Mutating a nanobody against a bacterial ferredoxin

The target is a bacterial ferredoxin: MNHQATHTASRSLQACIQMCQDCHTTCLQTLSYCLTQGGEHTEKGHLTTLQDCADICQTSADFMLRESHLHQHTCQACAEICLHCAEHCSKMNDETMQRCADVCRQCAESCREMASMHH

The starting nanobody, numbered sequentially rather than by an antibody scheme: QVQLQESGGGSVQAGGSLTLSCAASGYIDNVDYMGWFRQAPGKENEGVAAIDLRGGSPTYADSVKGRFTISRDNAKDTVYLRMNSLKPEDTAIYYCASFEYDRVRSEWDIYWGQGTQVTVSS

A model of the two together, with the target as the first chain:
């Protein structure tokens, strides 16, 4: 199309927005799944970690969608929280939790790269 | 604080039915989910059924689908577990639990009942 030269930053931004939206969705769906599993899946810290991850992902996506000048800060927070969530999920030995961990790691990487573009 | 009182447990022969009740009292307006969980001797606690009190569809463990039904009394904040076609492997202590997200503390609060025994003899 006719805007190739200006699209690399725009594509990176859009990819990060999409990754955050996907991670938000995954964390909420995973929280719902955890409520039906019992045991360690319903541990207060685990459920809270999933909620925190969903919330920061939504906020980070919103800041990027508005092109807020502060989105690098929410992306940095999102990267840190998503890594923490991935660590929690990866300790559980079922496929749903491992999938959530993978999504959270991908989101953390995307957000970390977006946060560093400030410089 | 939410307080949970289970009732309806007991002994039944395989193929029989029981209905468990969980009455929630106290400050219950902010509870997001309620569910039934069970623990057999020597096993981990496992989820059985859950209901989203804000209008979501119920969810069930695969082992009870088609046999158990979770429902809610909208007027009394009571949740029921109707258990049909009971099997000896359904023998367990059944716990009611409530889940509330506290937006001020940014934490999930989880409250458990004391449990009610269900025994299914062959």
């Amino acid at each position: 199309m006719n805007h190739q030269a200006t699209h690399t930053a725009s594509r990176s931004l859009q990819a990060c927005i999409q990754m955050c939206q996907d991670c938000h969705t995954t964390c909420l769906q995973t929280l719902s799944y955890c409520l039906t599993q019992g045991g360690e899946h319903t541990e207060k810290g685990h459920l809270t970690t999933l909620q925190d991850c969903a919330d920061i992902c939504q906020t980070s996506a919103d800041f990027m969608l508005r092109e807020s000048h502060l989105h690098q800060h929410t992306c940095q927070a999102c990267a840190e929280i998503c890594l923490h969530c991935a660590e929690h999920c990866s300790k559980m030995n079922d496929e749903t939790m491992q999938r959530c961990a993978d999504v959270c790691r991908q989101c953390a990487e995307s957000c970390r790269e977006m946060a560093s573009m400030h410089h | 604080q939410v307080q949970l009182q289970e009732s309806g447990g007991g002994s039944v022969q395989a193929g029989g039915s029981l209905t468990l009740s969980c009455a929630a009292s106290g400050y219950i307006d902010n509870v997001d989910y309620m569910g039934w969980f069970r623990q057999a001797p020597g096993k981990e606690n496992e989820g059985v059924a859950a209901i989203d009190l804000r209008g979501g569809s119920p969810t069930y463990a695969d082992s009870v689908k088609g046999r158990f039904t979770i429902s809610r009394d909208n007027a009394k904040d009571t949740v029921y577990l109707r258990m049909n076609s009971l099997k000896p492997e359904d023998t367990a202590i059944y716990y009611c639990a409530s889940f509330e997200y506290d937006r001020v503390r940014s934490e999930w609060d989880i409250y458990w009942g004391q449990g009610t025994q269900v025994t299914v003899s062959s």

All structures and binding changes here are computational predictions, unconfirmed by measurement.

Trial 1 makes T59S and S106I in the starting design, our first reference. The binder's Thr59, in CDR2, grazes target Thr36, and its Ser106, in CDR3, grazes target Thr48 and Asp52. For binding, the pair is predicted to be detrimental, and it is dropped. The variant has no reliable pose, so contacts cannot say which mutation is responsible.

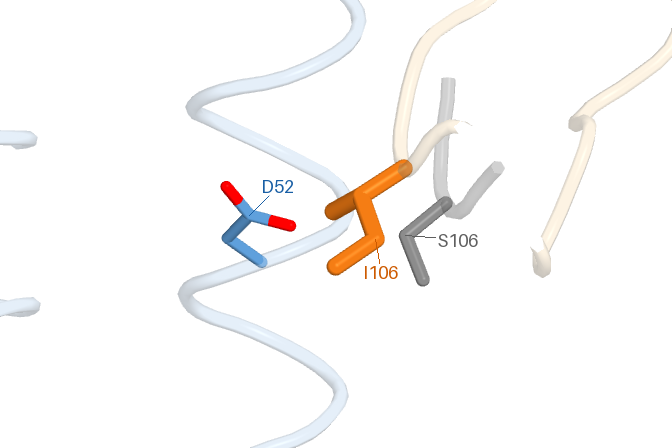
S106I near target Asp52, with the old side chain gray, the new one orange and the target blue. Only one of the repeated predictions is pictured each time, with dashes for its possible hydrogen bonds; a bond that most other predictions lack is treated as absent in the text.

Trial 2 makes S106F alone, replacing that same peripheral serine. Relative to the reference, it is predicted to bind better, and it becomes the new reference. Phe106 only brushes target Thr48 and Asp52, as the serine does, so the contacts leave the gain unexplained.

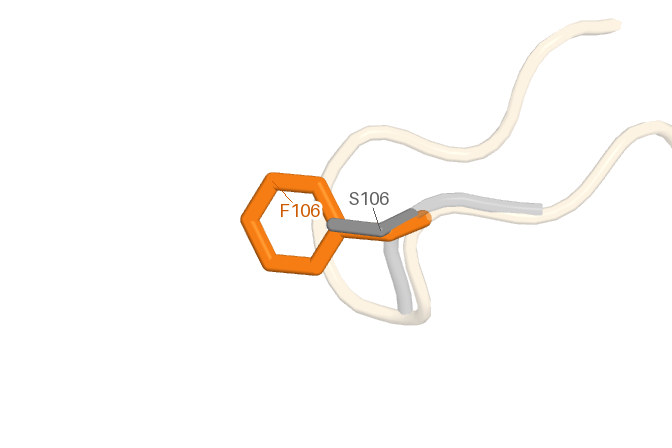
S106F, with no target residue close enough to draw.

Trial 3 is Y33F in CDR1, where the tyrosine rests against target Leu35. Predicted affinity stays about level, and the reference keeps Tyr33. The phenylalanine meets the same leucine, which suggests that the ring does the work and the hydroxyl is dispensable.

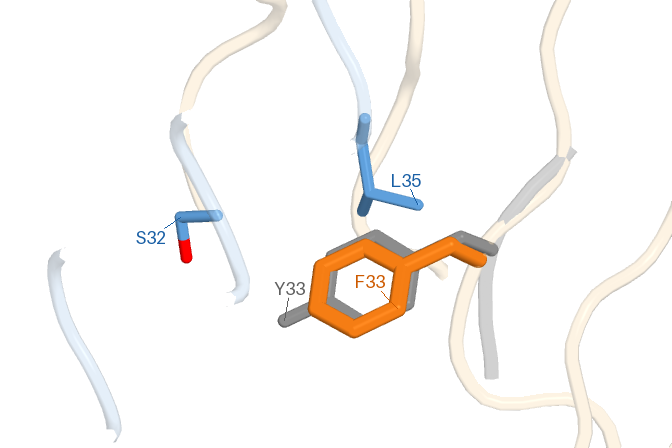
Y33F beside target Ser32 and Leu35.

Trial 4 is Y101S, replacing a CDR3 tyrosine that lies against target Gln51. With this mutation, modelled affinity drops steeply, so Tyr101 stays. No dependable bound structure emerges, but serine is probably too short to cover the surface that the ring reaches.

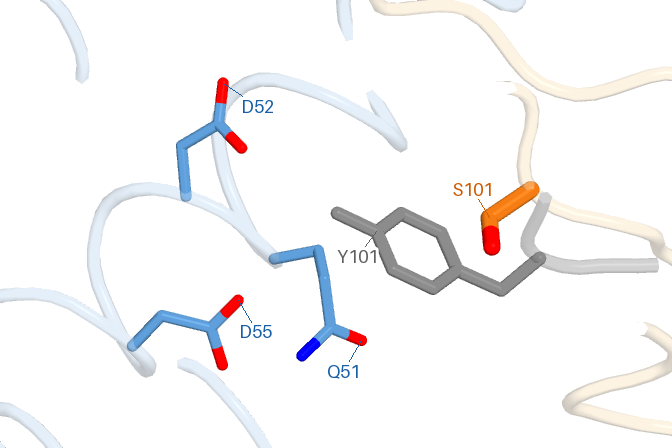
Y101S with target Gln51, Asp52 and Asp55.

Trial 5 combines M34I and W108Y. Met34, in CDR1, has no lasting target contact. Trp108, in CDR3, sits against target Leu31, Leu47 and Thr48, with a backbone hydrogen bond to Thr48 and a hydrogen bond to Gln51. The thing to know about this pair is that it is predicted to strengthen the interaction, and both mutations join the reference.

Tyr108 keeps those contacts and also packs against target Gln51, while Ile34 stays off the target. Elsewhere, binder Tyr33 reaches target Leu31, binder Ala50 meets target Leu35, and binder Tyr101 hydrogen bonds to target Asp52. In exchange, binder Asn45 loses its backbone-to-backbone bond with target Gly39, and target Lys44 loses its packing with binder Glu107 and its salt bridge with binder Asp109. The smaller ring may let the surfaces settle together differently, though neither mutation can be credited alone.

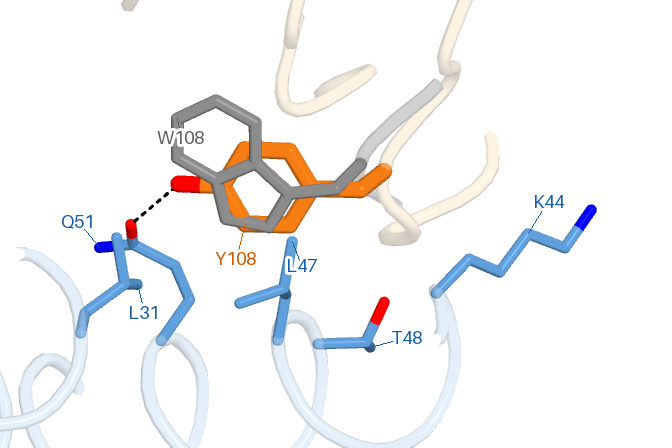
W108Y among target Leu31, Lys44, Leu47, Thr48 and Gln51.

Trial 6 makes F99G, Y101R, F106M and E107K, all in CDR3. Phe99 covers target Leu35, Thr42 and Leu47, Tyr101 engages target Gln51 and Asp52, Phe106 skims target Thr48, and Glu107 forms a salt bridge with target Lys44. The set is computed to be highly detrimental and is discarded. Its pose is uncertain, but glycine probably leaves a hydrophobic patch uncovered, and the new lysine would face a like charge.

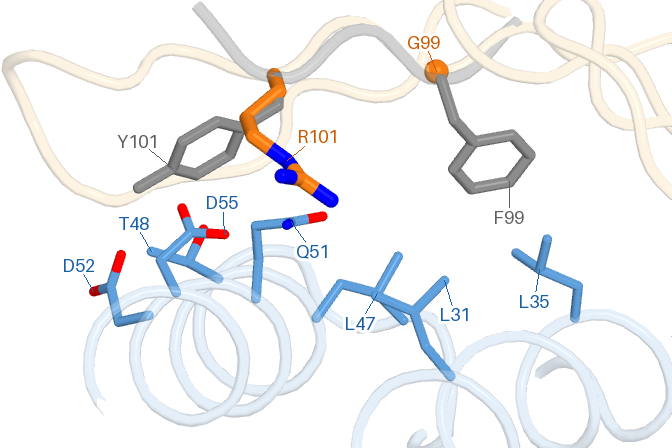
Y101R and F99G laid onto the reference pose, with target residues including Leu35, Leu47, Gln51 and Asp52.

Trial 7 makes A50Y, R103S, E107Y and Y108K. Ala50, in CDR2, touches target Leu35. In CDR3, Arg103 and Glu107 form salt bridges with target Asp55 and Lys44 respectively, and Tyr108 spans target Leu31, Leu47, Thr48 and Gln51. This variant is expected to bind far worse than the reference, which stands. It cannot be placed with confidence, though lost charge pairs, crowding at position 50 and a lysine against leucines are all plausible costs.

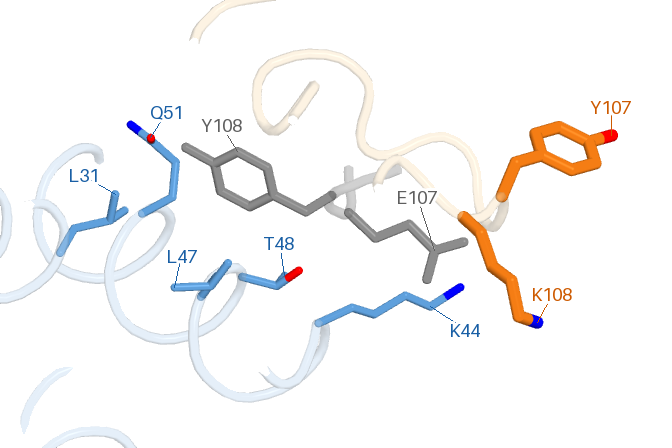
Y108K and E107Y laid onto the reference pose, with target Leu31, Lys44, Leu47, Thr48 and Gln51.

Trial 8 makes Y33E, F99H, Y108Q and I110T. The original aromatic rings together cover target Leu31, Leu35 and Leu47, while Ile110, in CDR3, leans on target Lys44. Predicted affinity falls sharply, and nothing is kept. The modelling settles on no clear complex. Polar replacements would likely pay to shed water and get little back from the leucines.

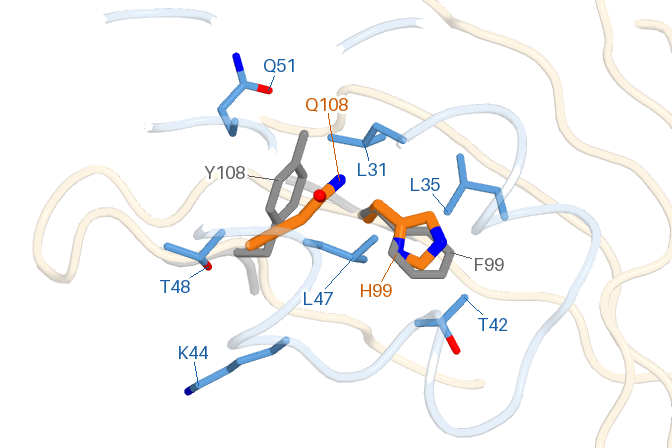
Y108Q and F99H laid onto the reference pose, with target residues including Leu31, Leu35, Leu47 and Gln51.

Trial 9 is E107D, shortening the acid that pairs with target Lys44. Where this mutation is made, computed affinity drops a long way, so Glu107 stays. Asp107 retains the salt bridge and even adds a hydrogen bond to target Thr48, so the contacts do not explain the loss. Perhaps the shorter side chain makes them at the cost of strain in the loop.

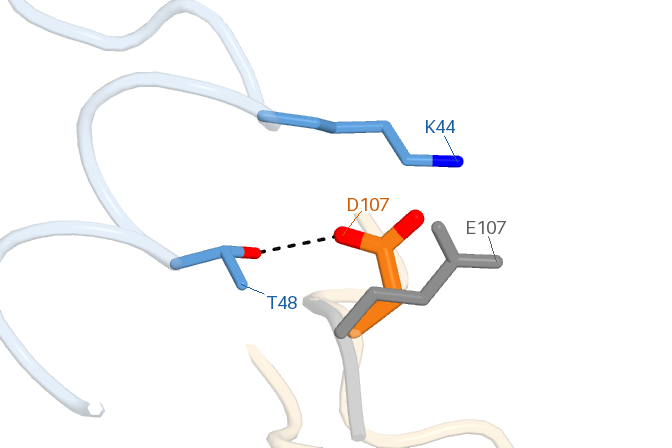
E107D with target Lys44 and Thr48.

Trial 10 pairs Y33F with F99L. Binder Tyr33 lies on target Leu31 and Leu35, and binder Phe99 on target Leu35, Thr42 and Leu47. The pair is predicted to weaken the interaction greatly and is set aside. Phe33 keeps its contacts, but Leu99 reaches only target Leu35, and binder Ile110 comes away from target Lys44. Since Y33F alone is predicted to be neutral in an earlier background, F99L is the likelier cause: leucine is hydrophobic but seems too small to span this patch.

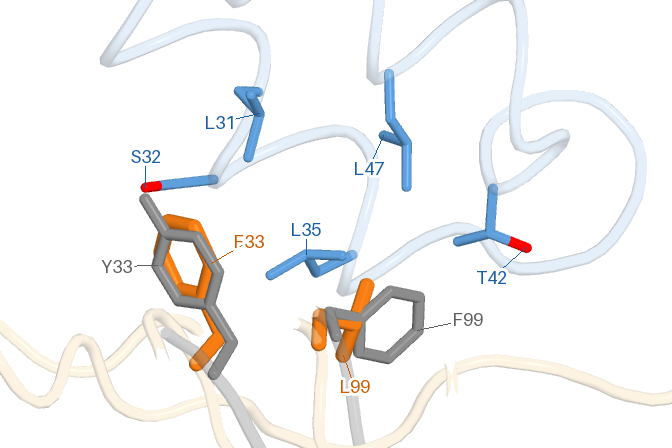
Y33F and F99L with target Leu31, Ser32, Leu35, Thr42 and Leu47.

Trial 11 makes Y33V, R103H, F106N and Y108L. The two tyrosines cover the target's leucines, Arg103 pairs with target Asp55, and Phe106 just reaches target Thr48. For binding, the combination is expected to be very detrimental, and the reference is unchanged. There is no trustworthy pose to inspect, but aliphatic side chains may fill the rings' space poorly, and a mostly neutral histidine is unlikely to maintain the salt bridge.

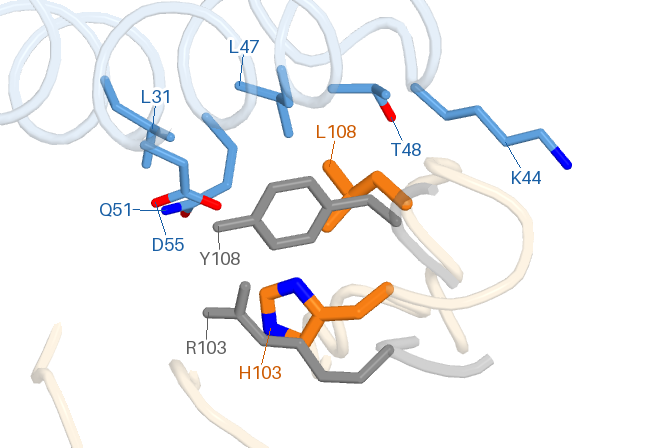
Y108L and R103H laid onto the reference pose, with target residues including Leu31, Leu47, Gln51 and Asp55.

Trial 12 makes Y33K and Y108R, replacing the binder rings over target Leu31, Leu35 and Leu47. Relative to the reference, the variant is predicted to bind much worse, so both tyrosines stay. Its placement is unresolved. Burying positive charges on nonpolar surface, close to target Lys44, is a likely penalty.

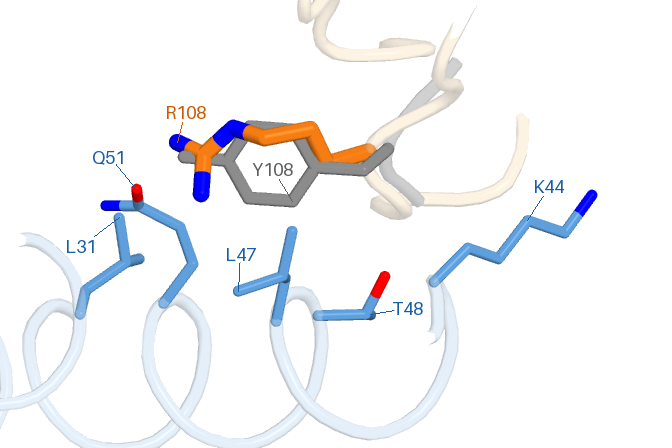
Y108R laid onto the reference pose, with target Leu31, Lys44, Leu47, Thr48 and Gln51.

Trial 13 makes Y33E, Y101R, Y108D and I110T. Binder Tyr33 and Tyr108 sit on that leucine patch, Tyr101 meets target Gln51 and Asp52, and Ile110 lies along target Lys44. Modelled affinity falls far below that of the reference, which is retained. No convincing pose appears. Taken with trial 12, this suggests that the patch accepts neither sign of charge, although the other mutations may contribute.

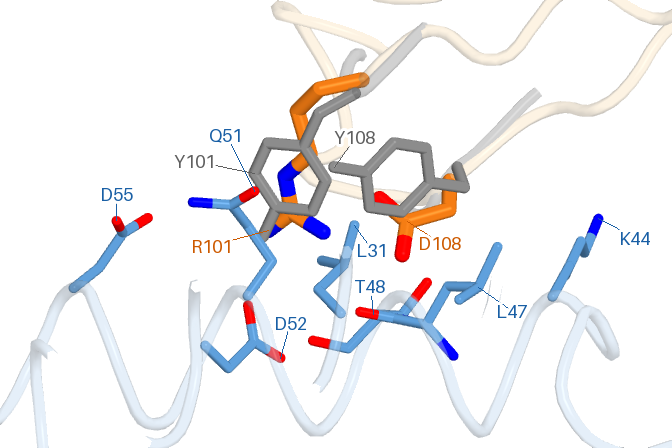
Y108D and Y101R laid onto the reference pose, with target residues including Leu31, Leu47, Gln51 and Asp52.

Trial 14 is Y101I alone, at the tyrosine that packs against target Gln51 and hydrogen bonds to target Asp52. Here predicted affinity slides steeply, and the mutation is dropped. The bound geometry is uncertain. With serine also faring badly, the position seems to need more than a hydroxyl or hydrophobic bulk, probably a flat ring that carries its hydroxyl out to the acid.

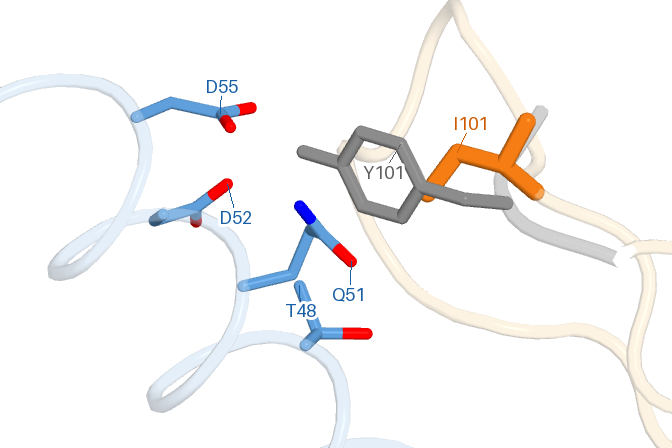
Y101I laid onto the reference pose, with target Thr48, Gln51, Asp52 and Asp55.

Trial 15 makes Y33F, G55S, V104G and F106S. Tyr33 contacts target Leu31 and Leu35, and Phe106 grazes target Thr48. Gly55 in CDR2 and Val104 in CDR3 have no consistent target contact. The set is predicted to strengthen the interaction and becomes the reference.

Phe33 holds the same leucines, Ser55 and Gly104 stay off the target, and the restored Ser106 brushes target Thr48 and Asp52. Binder Thr59 now packs against target Thr36. Altered loop shape or flexibility may improve the fit, but no single mutation can take the credit. The phenylalanine from trial 2 is apparently unnecessary in this setting.

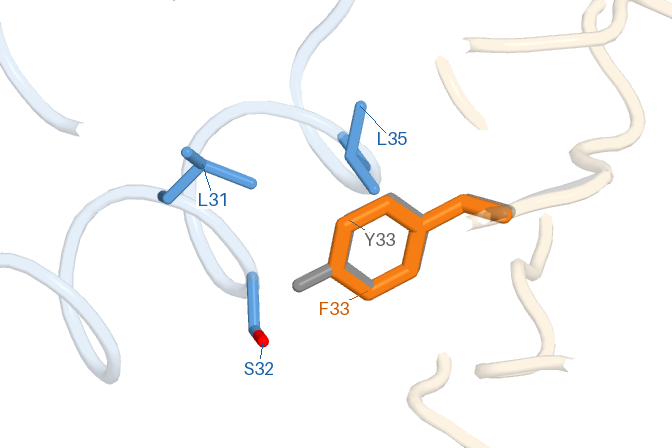
Y33F with target Leu31, Ser32 and Leu35.

Trial 16 makes T59I, F99L, S106K and E107Q. Thr59 rests on target Thr36, Phe99 spans target Leu35, Thr42 and Leu47, Ser106 skims target Thr48 and Asp52, and Glu107 pairs with target Lys44. The computed effect on binding is strongly detrimental, and none is carried forward. The new contacts cannot be read reliably. F99L is again a suspect, as is removing the charge opposite the target's lysine.

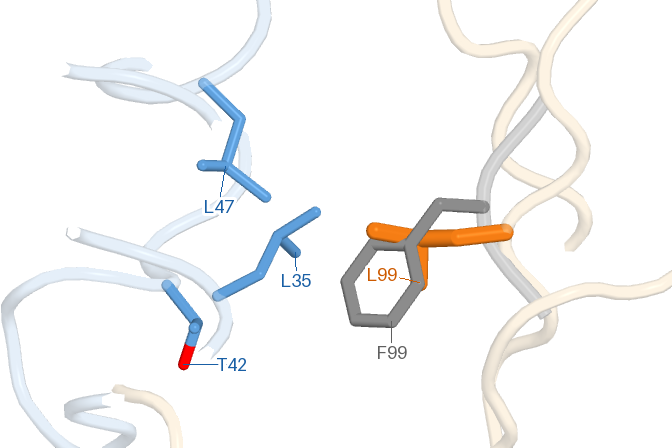
F99L with target Leu35, Thr42 and Leu47.

Trial 17 makes F99M, Y101W, Y108D and I110P. Binder Phe99 and Tyr108 share the leucine patch, Tyr101 engages target Gln51 and Asp52, and Ile110 touches target Lys44. This variant is expected to bind far worse, so the reference holds. It finds no well-defined pose. An acid against leucines and a proline constraining CDR3 could each contribute.

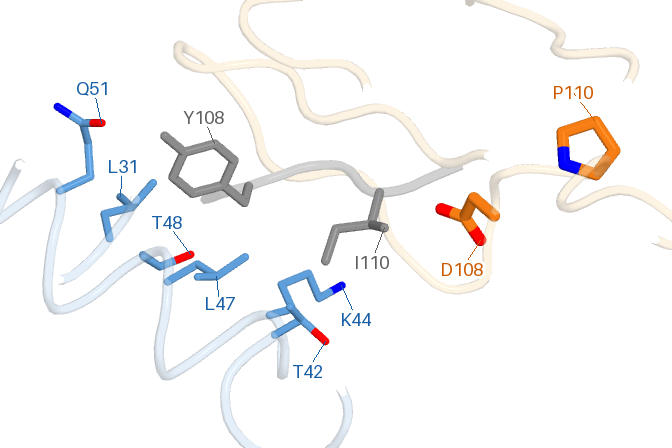
Y108D and I110P laid onto the reference pose, with target residues including Leu31, Lys44, Leu47 and Gln51.

Trial 18 is I28T, at a CDR1 position with no persistent target contact. Predicted affinity stays roughly level, and the reference keeps Ile28. Thr28 also stays clear of the target, which probably explains the indifference.

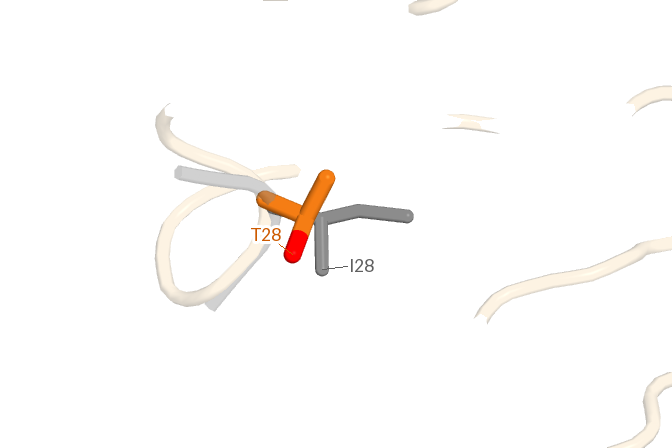
I28T, with no target residue near enough to show.

The best design overall comes from trial 15 and is predicted to bind far better than the start, with moderate confidence in its modelled interface. It carries Y33F, M34I, G55S, V104G and W108Y, with position 106 back at serine.

Its sequence is: QVQLQESGGGSVQAGGSLTLSCAASGYIDNVDFIGWFRQAPGKENEGVAAIDLRSGSPTYADSVKGRFTISRDNAKDTVYLRMNSLKPEDTAIYYCASFEYDRGRSEYDIYWGQGTQVTVSS

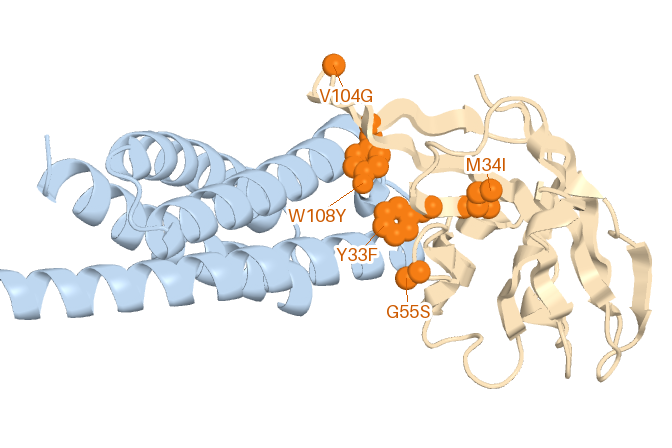
The final complex, with the target pale blue, the binder pale orange and side chains that differ from the start as orange spheres.

So what does this target want? The predictions favor aromatic cover over its helical Leu31, Leu35 and Leu47. On the binder, that means phenylalanine or tyrosine at 33, phenylalanine at 99, and at 108 a ring that can also hydrogen bond to target Gln51, with tyrosine in the best design. Beside that patch they favor binder Tyr101 against target Gln51 and Asp52, and binder Glu107 opposite target Lys44, the two choices best supported by single mutations.

The favored model also pairs binder Arg103 with target Asp55 and packs binder Ala50, Thr59 and Ile110 against target Leu35, Thr36 and Lys44 respectively, though none of these is tested alone. The nanobody's framework takes part too, with Phe37 against target Gly38 and Thr42, and Gly47 sharing a backbone hydrogen bond with target Gln37.

The predictions disfavor charged or small polar side chains over the leucines, replacing Tyr101, and even conservative-looking trims such as E107D and probably F99L. They leave the most room for variation at binder positions 28, 34, 55, 104 and 106, which touch the target little or not at all.